A proline set in a loop rich in glycine and glutamine marks one edge of a largely helical site on endonuclease III, a DNA repair enzyme from a Chloroflexota bacterium. A nanobody was varied against this target, each variant being compared with the best design so far, called the template. Every structure and binding effect described here was predicted by computation, not measured.

Target sequence: MPRKTELSQRVRATDKILVRVFGNPQLQGGDPVEALVGCILSQATTDAQSDAAYDALIAKYPTWGKLRDARVTDIARVIRASGLANDKARYIKHALQFIERERGKINLDFLNAMGTADARKWLMQMQGVGPKTASIVLLFAQKRPVFPVDTHVHRVTRRLGWISEKTSAEQAHELLEAQIPPKRYYALHVNLIRLGREICRAQNPRCAICPLKDLCAYFQRTQ

Starting nanobody, numbered sequentially along the chain: QVQLQESGGGLVQAGGSLRLSCAASGRISRGSMVGWFRQAPGTEREFVAAIFRRWGITYYADSVKGRFTISIDKAKNTVYLQMNSLKPEDTAVYYCAASEEWSNLGEFEYWGQGTQVTVSS

Structure prediction before any mutation:
């Protein structure tokens, strides 16, 4: 347990430093159906391509009902730039149909009455919705106490020494949740992504300007 | 090619409220960040508030937390700054700014012409 306590202290120190550098982001929450559709579009593509695909989709189908009723081939054409467009179009349409069949309307607010584990299992019944997509929907739309591990978070937390070099993203989610105060999940997640995009890059990390040098195993190892 | 137009500025007594609007004439993408900055005469421009559209993540300067609220109306392509409990030190020209990417708060690419807010004691 002493190593968990020491890691927890390093996590909290890191969080304070990142708040000073990037601010303390506040999460307003949002429509979980929007978050779900956005996450499906983001699979195996860039943020720019998935954002453009989402904007095109909503411009053509301004309600979830209209999107549900669209033909898969027409949806795929609209989102072609996102890649995997046929699969994504099928997943989106089937998700909207599933939600309506199970709940009578295209709305996910009922998940608020469920425990987090049950809500995650419910979301994962939909084809194309894995653990990562479910966790993102629960965190960002409903402010639930989950900590998603994307490629930036995975890379940065490995380099900081919070998880081992061999820890998978799936394994990392549970390990990191144990060390981070639940009230800090979304702000720390956001700030770790910003660090990973701007400073702790996959190629040529900018360690010389990194505010976490004194807390970073990678930096100490690579001197 | 985003053009930004602020409105809603004016003269208000201390303790009063104003709501600033920022209408965009071009597409504000889901991945965009939109913010408000202000500049009083003889001072440097300072950050006020920003919102990252994709996730609805908001940021506030310490001097305005609890008094100002940033929000977005996606259908109208408009960002708002609700300013409550106004103080004379809030007097400034307020600028709307946007970036097509989630960027550092000082690296916005598009700027409006500004709207004057004057808070009298």
């Amino acid at each position: 347990m002493p190593r968990k306590t020491e890691l927890s202290q390093r996590v909290r120190a890191t969080d304070k430093i990142l708040v000073r550098v990037f601010g303390n982001p506040q999460l307003q929450g949002g429509d979980p159906v929007e978050a779900l559709v956005g996450c499906i579009l983001s699979q195996a593509t860039t943020d720019a391509q998935s954002d453009a695909a989402y904007d095109a989709l909503i411009a053509k189908y301004p309600t979830w009902g209209k999107l549900r009723d669209a033909r898969v081939t027409d949806i795929a054409r609209v989102i072609r730039a996102s890649g995997l467009a046929n699969d994504k179009a099928r997943y989106i349409k089937h998700a909207l149909q599933f939600i309506e069949r199970e709940r009578g309307k295209i709305n996910l607010d009922f998940l608020n009455a469920m425990g987090t584990a049950d809500a995650r299992k419910w979301l994962m019944q939909m084809q194309g919705v894995g653990p990562k997509t479910a966790s993102i929907v629960l965190l960002f739309a409903q402010k639930r106490p989950v900590f998603p591990v994307d490629t930036h978070v995975h890379r940065v937390t490995r380099r900081l020494g919070w998880i081992s070099e061999k820890t998978s993203a799936e394994q990392a989610h549970e390990l990191l949740e144990a060390q981070i105060p639940p009230k800090r999940y979304y702000a720390l997640h956001v700030n770790l992504i910003r660090l990973g995009r701007e400073i702790c890059r996959a190629q040529n990390p900018r360690c010389a300007i990194c505010p976490l040098k004194d807390l970073c195993a990678y930096f100490q190892r690579t001197q | 090619q985003v053009q930004l137009q602020e409105s809603g500025g004016g003269l208000v007594q201390a303790g009063g409220s104003l709501r600033l609007s920022c209408a965009a004439s071009g597409r504000i993408s889901r991945g965009s960040m939109v913010g408000w900055f202000r500049q009083a005469p003889g001072t440097e421009r300072e950050f006020v508030a920003a919102i990252f559209r994709r996730w609805g993540i908001t940021y506030y300067a310490d001097s305005v937390k609890g008094r100002f609220t940033i929000s977005i109306d996606k259908a109208k392509n408009t960002v708002y700054l609700q300013m409550n409990s106004l103080k004379p030190e809030d007097t400034a020209v307020y600028y709307c700014a946007a970036s097509e990417e989630w960027s550092n708060l000082g690296e916005f690419e598009y700027w409006g012409q500004g709207t004057q807010v004057t808070v009298s004691s």

The substitution G31R, in CDR1, was predicted to be deleterious. Neither the starting design nor this variant had a reliable pose, so the cost of replacing glycine with a long cation could not be traced to any contact.

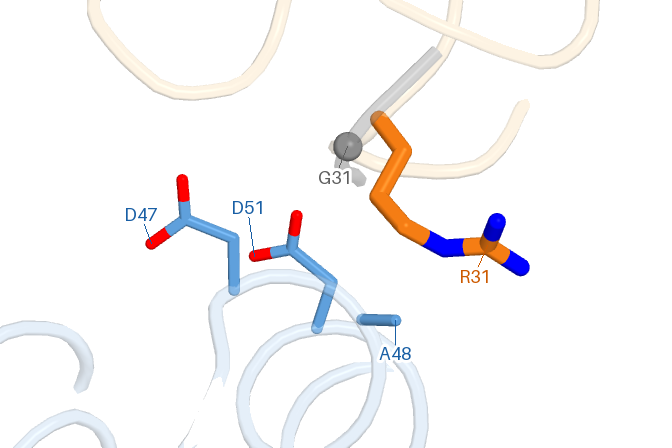
G31R near target Asp47, Ala48 and Asp51, with the old side chain gray, the new one orange and target residues blue. Here and below, any dashes link polar atoms that lie close in one sampled model; the text follows the consensus of the predictions, so the two can differ.

With R30K, also in CDR1, predicted affinity fell. The positive charge was conserved, but the binder's placement remained too uncertain to explain the result.

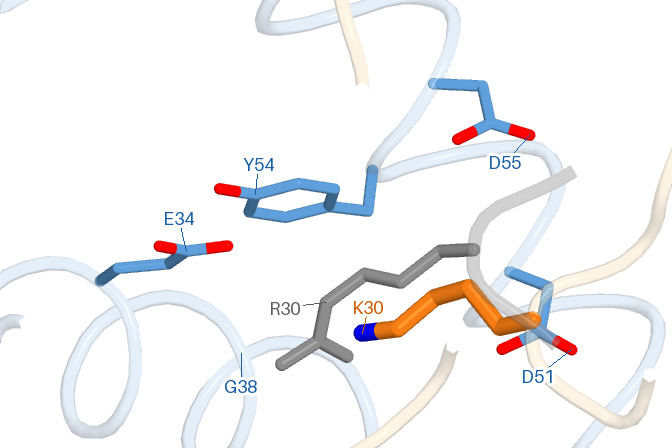
R30K near target Glu34, Asp51, Tyr54 and Asp55.

W102D, in CDR3, had a negative predicted effect. It exchanged a broad aromatic surface for a small acid, again without a dependable model of the complex.

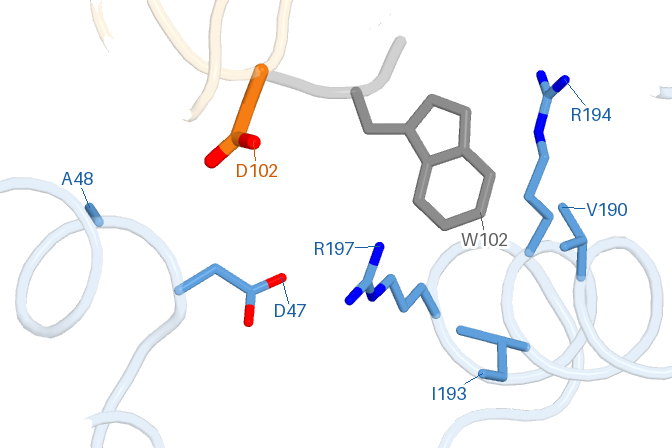
W102D near target Val190, Ile193, Arg194 and Arg197.

Together, I51T and R53I in CDR2 and N104E in CDR3 were expected to reduce affinity. The pose stayed unresolved and no single substitution could be blamed, so the starting design remained the template.

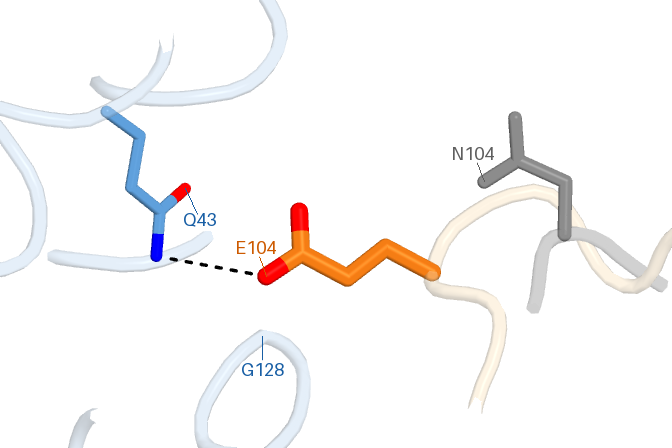
N104E near target Gln43 and Gly128, with the old binder overlaid on the new pose.

G56N, in CDR2, was predicted to be strongly beneficial. A credible pose appeared, with the binder's Asn56 hydrogen-bonded to the backbone of target Gly29. Glycine leaves a loop's main chain exposed, and a short amide is well suited to reach it, which may have helped settle the binder. This variant became the template.

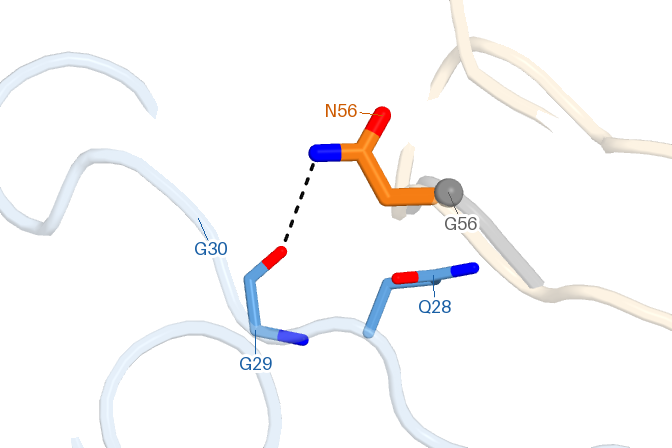
G56N beside target Gln28, Gly29 and Gly30.

Predicted affinity rose with R54K in CDR2. The arginine had rested against target Asp47 and formed a salt bridge with Asp51, but lay close to the like charge of target Arg197. Lysine bridged both aspartates without that close approach. The better charge pairing probably outweighed two losses elsewhere, a salt bridge from binder Arg53 to target Asp55 and a hydrogen bond from binder Tyr60 to target Gln28. Lys54 was carried forward.

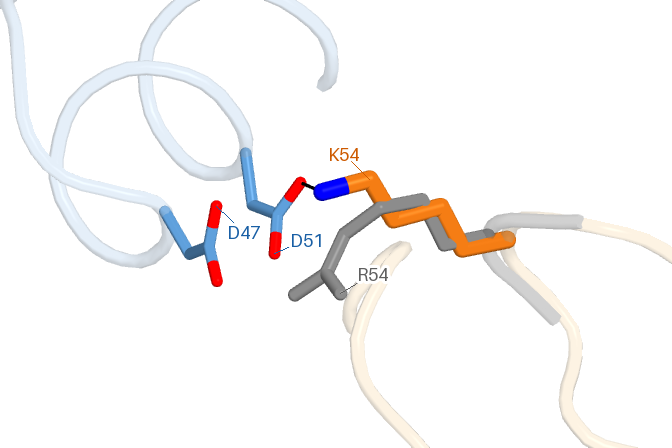
R54K with target Asp47 and Asp51.

At the next CDR2 position, W55L was predicted to be damaging. Tryptophan had lain against target Phe140 and Ile193, whereas leucine reached only Phe140. Although still hydrophobic, it was apparently too small to span the patch.

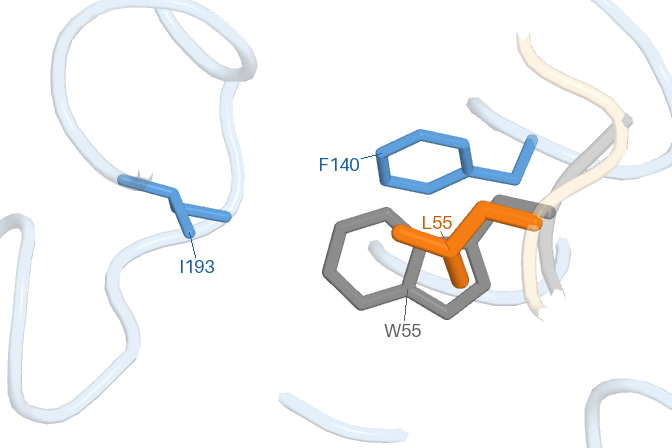
W55L with target Phe140 and Ile193.

A variant combining S29P and R30D in CDR1 with N56L in CDR2 was expected to reduce affinity sharply. No reliable pose survived. In the template, Ser29 had grazed target Asp55, Arg30 had formed salt bridges with target Glu34 and Asp51, and Asn56 had bonded to the target loop. An aspartate facing acids and a leucine side chain unable to hydrogen-bond were both plausible causes, but their effects could not be separated.

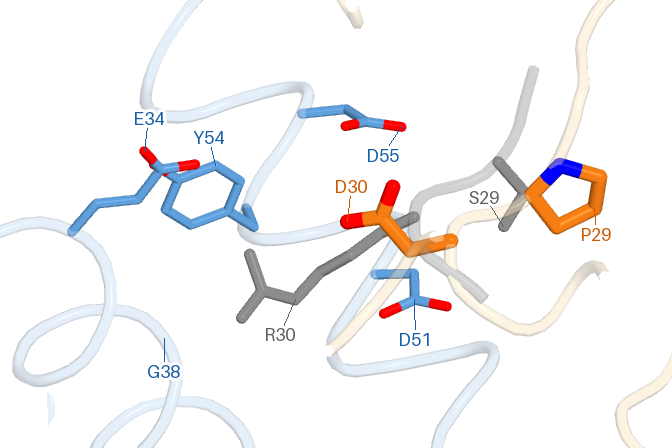
R30D and S29P near target Glu34, Asp51, Tyr54 and Asp55.

T58A, in CDR2, was predicted to be advantageous. Alanine kept the main-chain hydrogen bond with target Gln26 and the packing against Gln28, while giving up a second bond, from the threonine hydroxyl to the Gln26 backbone. The contacts did not explain the gain, though they suggested that the hydroxyl was dispensable. Ala58 entered the template.

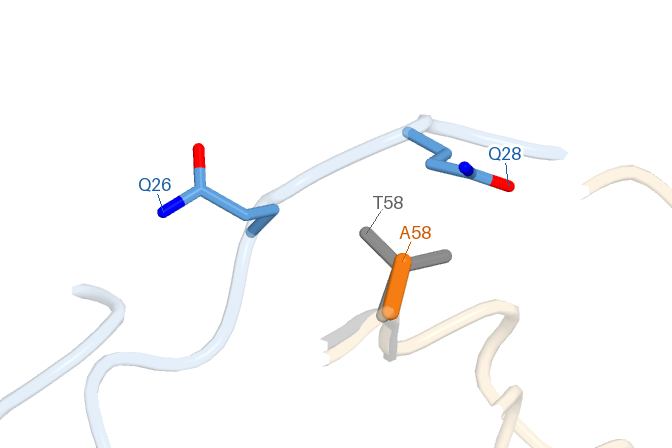
T58A with target Gln26 and Gln28.

For G31N in CDR1, the predicted effect was negative, and glycine stayed. Both residues made only glancing contact with target Asp51, so the amide added nothing evident and the reason for the decline was unclear.

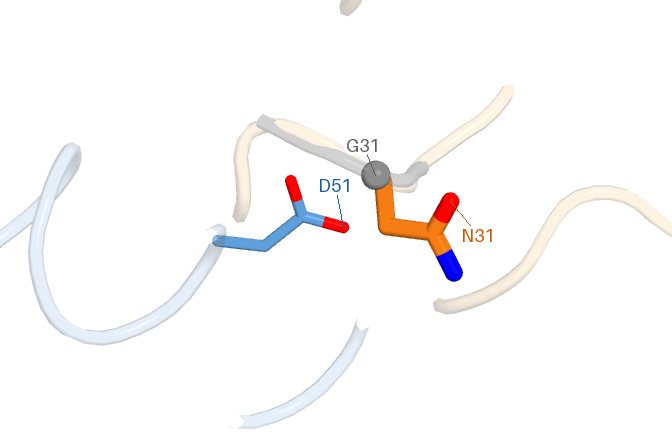
G31N beside target Asp51.

I57T, in CDR2, was predicted to be neutral. Isoleucine had packed against target Pro25 and Val190; threonine kept Pro25 and hydrogen-bonded to target Tyr186. That new bond may have just offset the loss of the Val190 contact and of the bond from binder Asn56 to target Gly29. The template was unchanged.

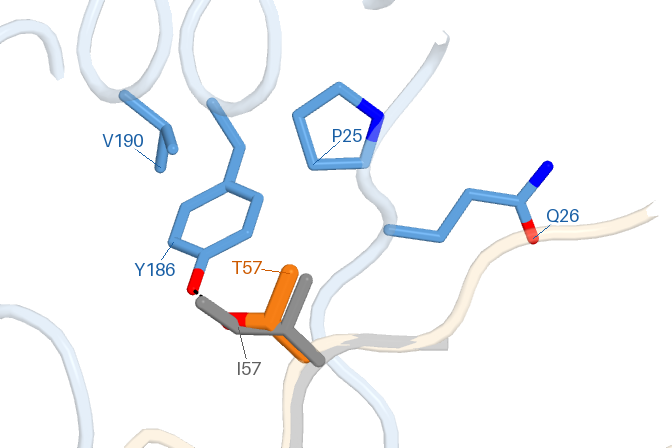
I57T with target Pro25, Tyr186 and Val190.

R30Y, in CDR1, left predicted affinity essentially where it was. The arginine's salt bridges to target Glu34 and Asp51 gave way to ring packing against Glu34, Gly38, Asp51 and Tyr54, while the backbone hydrogen bond to target Asp55 persisted. Binder Arg53 took over the pairing with Glu34, but Lys54 lost its bridge to target Asp47. Packing could apparently substitute for charge here, though the variant was not adopted.

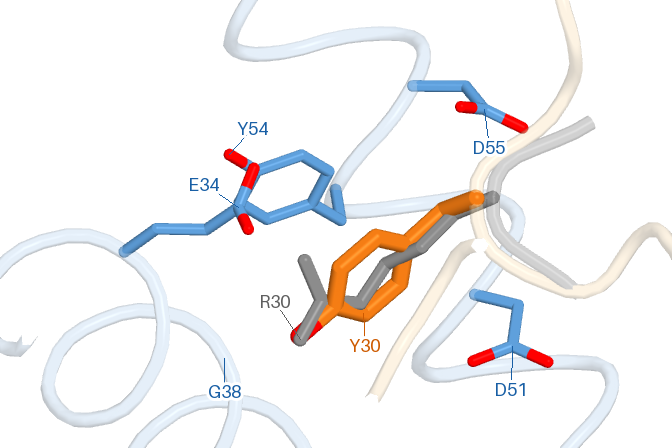
R30Y with target Glu34, Gly38, Asp51 and Tyr54.

Combining S29P and R30F in CDR1 with I57T in CDR2 was expected to enhance affinity. Phe30 covered the same four target residues as the tyrosine had, and binder Arg53 again paired with Glu34, this time with no loss at Lys54. Thr57 packed against target Pro25 and Tyr186 and hydrogen-bonded to the latter, while binder Trp55 gained contact with target Val190. Pro29 only brushed target Asp55, although proline can stiffen a loop. Since I57T alone had been neutral and the other two were never isolated, the credit belonged to the set, and all three were carried forward.

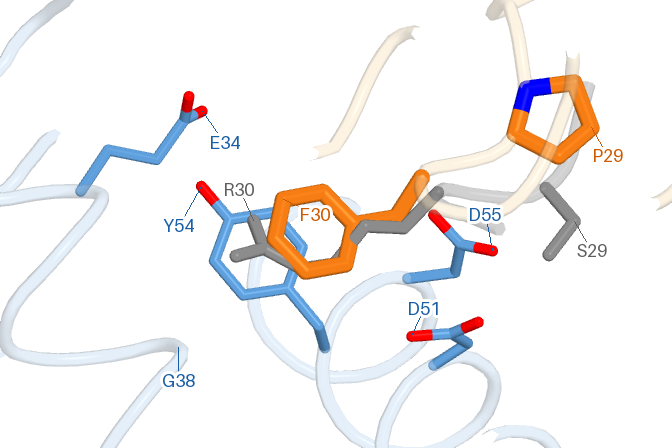
R30F and S29P with target Glu34, Gly38, Asp51, Tyr54 and Asp55.

With W55T in CDR2, predicted affinity fell steeply. Threonine retained target Phe140 but not Val190. Binder Asn56 also shifted its hydrogen bond from target Gly29 to the Gln28 backbone, and binder Tyr59 lost contact with target Gly23 and Asn24. As with leucine, a smaller side chain covered less of the hydrophobic patch, and here it seemed to unsettle the neighboring residues too.

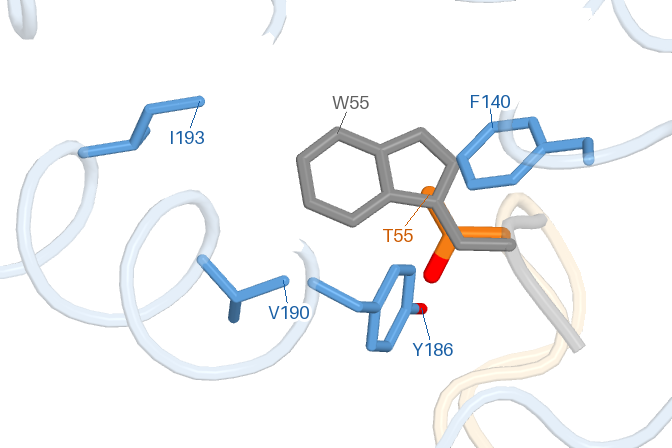
W55T with target Phe140, Val190 and Ile193.

Y59R, in CDR2, was predicted to be deleterious. The tyrosine had lain along target Gly23, Asn24 and Pro25. Arginine gave up that packing and brought a positive charge near target Arg194, a likely source of repulsion. Binder Lys54 also lost its bridge to target Asp47, and Trp55 traded target Val190 for Ala35.

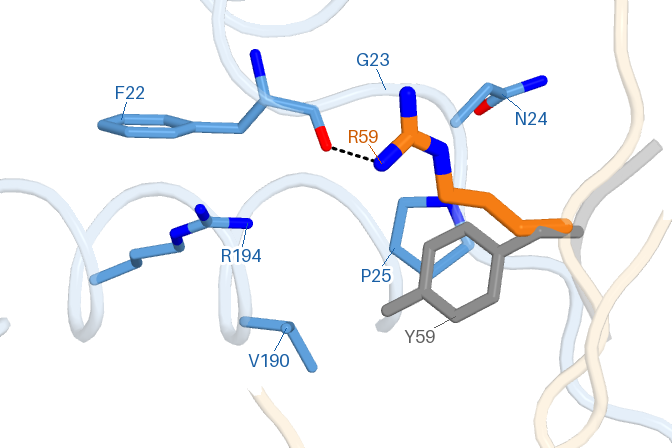
Y59R with target Gly23, Asn24, Pro25 and Arg194.

G31S in CDR1, N56R in CDR2 and W102Y in CDR3 together had a strongly negative predicted effect. Ser31 packed against target Asp51, which glycine had only grazed. Arg56 kept a main-chain bond with target Gln28 but lost the asparagine's hydrogen bond and packing at Gly29. Tyr102 touched and hydrogen-bonded to target Arg194, whereas tryptophan had covered Val190, Arg194 and Arg197. The salt bridges from binder Arg53 to Glu34 and Lys54 to Asp47 also disappeared. With losses so widespread, no one substitution could be held responsible.

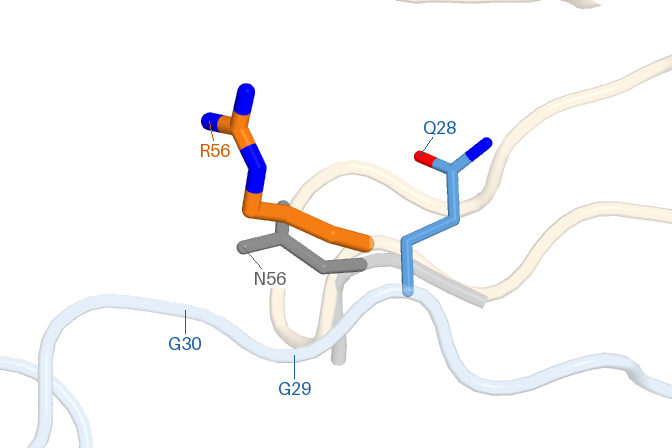
N56R beside target Gln28, Gly29 and Gly30.

The best design overall carried S29P, R30F, R54K, G56N, I57T and T58A. It had a confidently modelled interface and far higher predicted affinity than the starting nanobody.

Final sequence: QVQLQESGGGLVQAGGSLRLSCAASGRIPFGSMVGWFRQAPGTEREFVAAIFRKWNTAYYADSVKGRFTISIDKAKNTVYLQMNSLKPEDTAVYYCAASEEWSNLGEFEYWGQGTQVTVSS

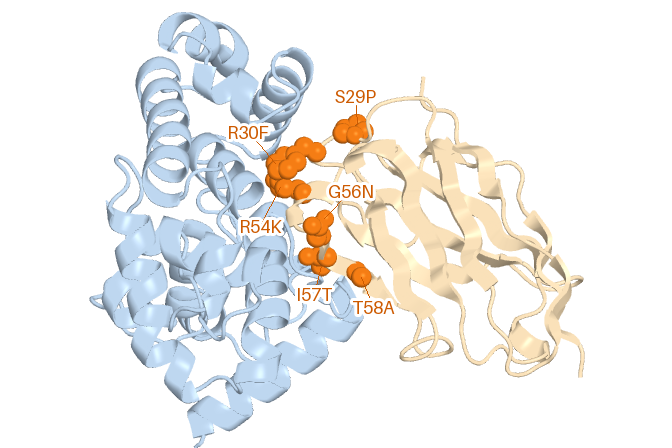
The final complex, with the target pale blue, the binder pale orange and side chains that differ from the start as orange spheres.

For this target, the predictions favor an interface carried mainly by CDR2. Along the target loop from Gly23 to Gly29, they favor a short amide at binder position 56, alanine at 58 with its backbone bonded to Gln26, and an aromatic ring at 59, supported by framework hydrogen bonds from Tyr60 and Ile70 to Gln28. Position 57 accepts isoleucine or threonine against target Pro25. The target's hydrophobic patch at Phe140 and Val190 is best covered by tryptophan at 55, with binder Trp102 extending over Val190, Arg194 and Arg197. Its acidic face suits cations, with binder Lys54 pairing with Asp47 and Asp51, and binder Arg53 and Lys74 with Glu34, while position 30 can hold either arginine or an aromatic ring. The predictions disfavor shrinking Trp55, replacing Gly31 with arginine or asparagine, and bringing positive charge close to target Arg194 or Arg197. Less certainly, since those substitutions came in combinations, they also disfavor an acid at 30 and the loss of Asn56.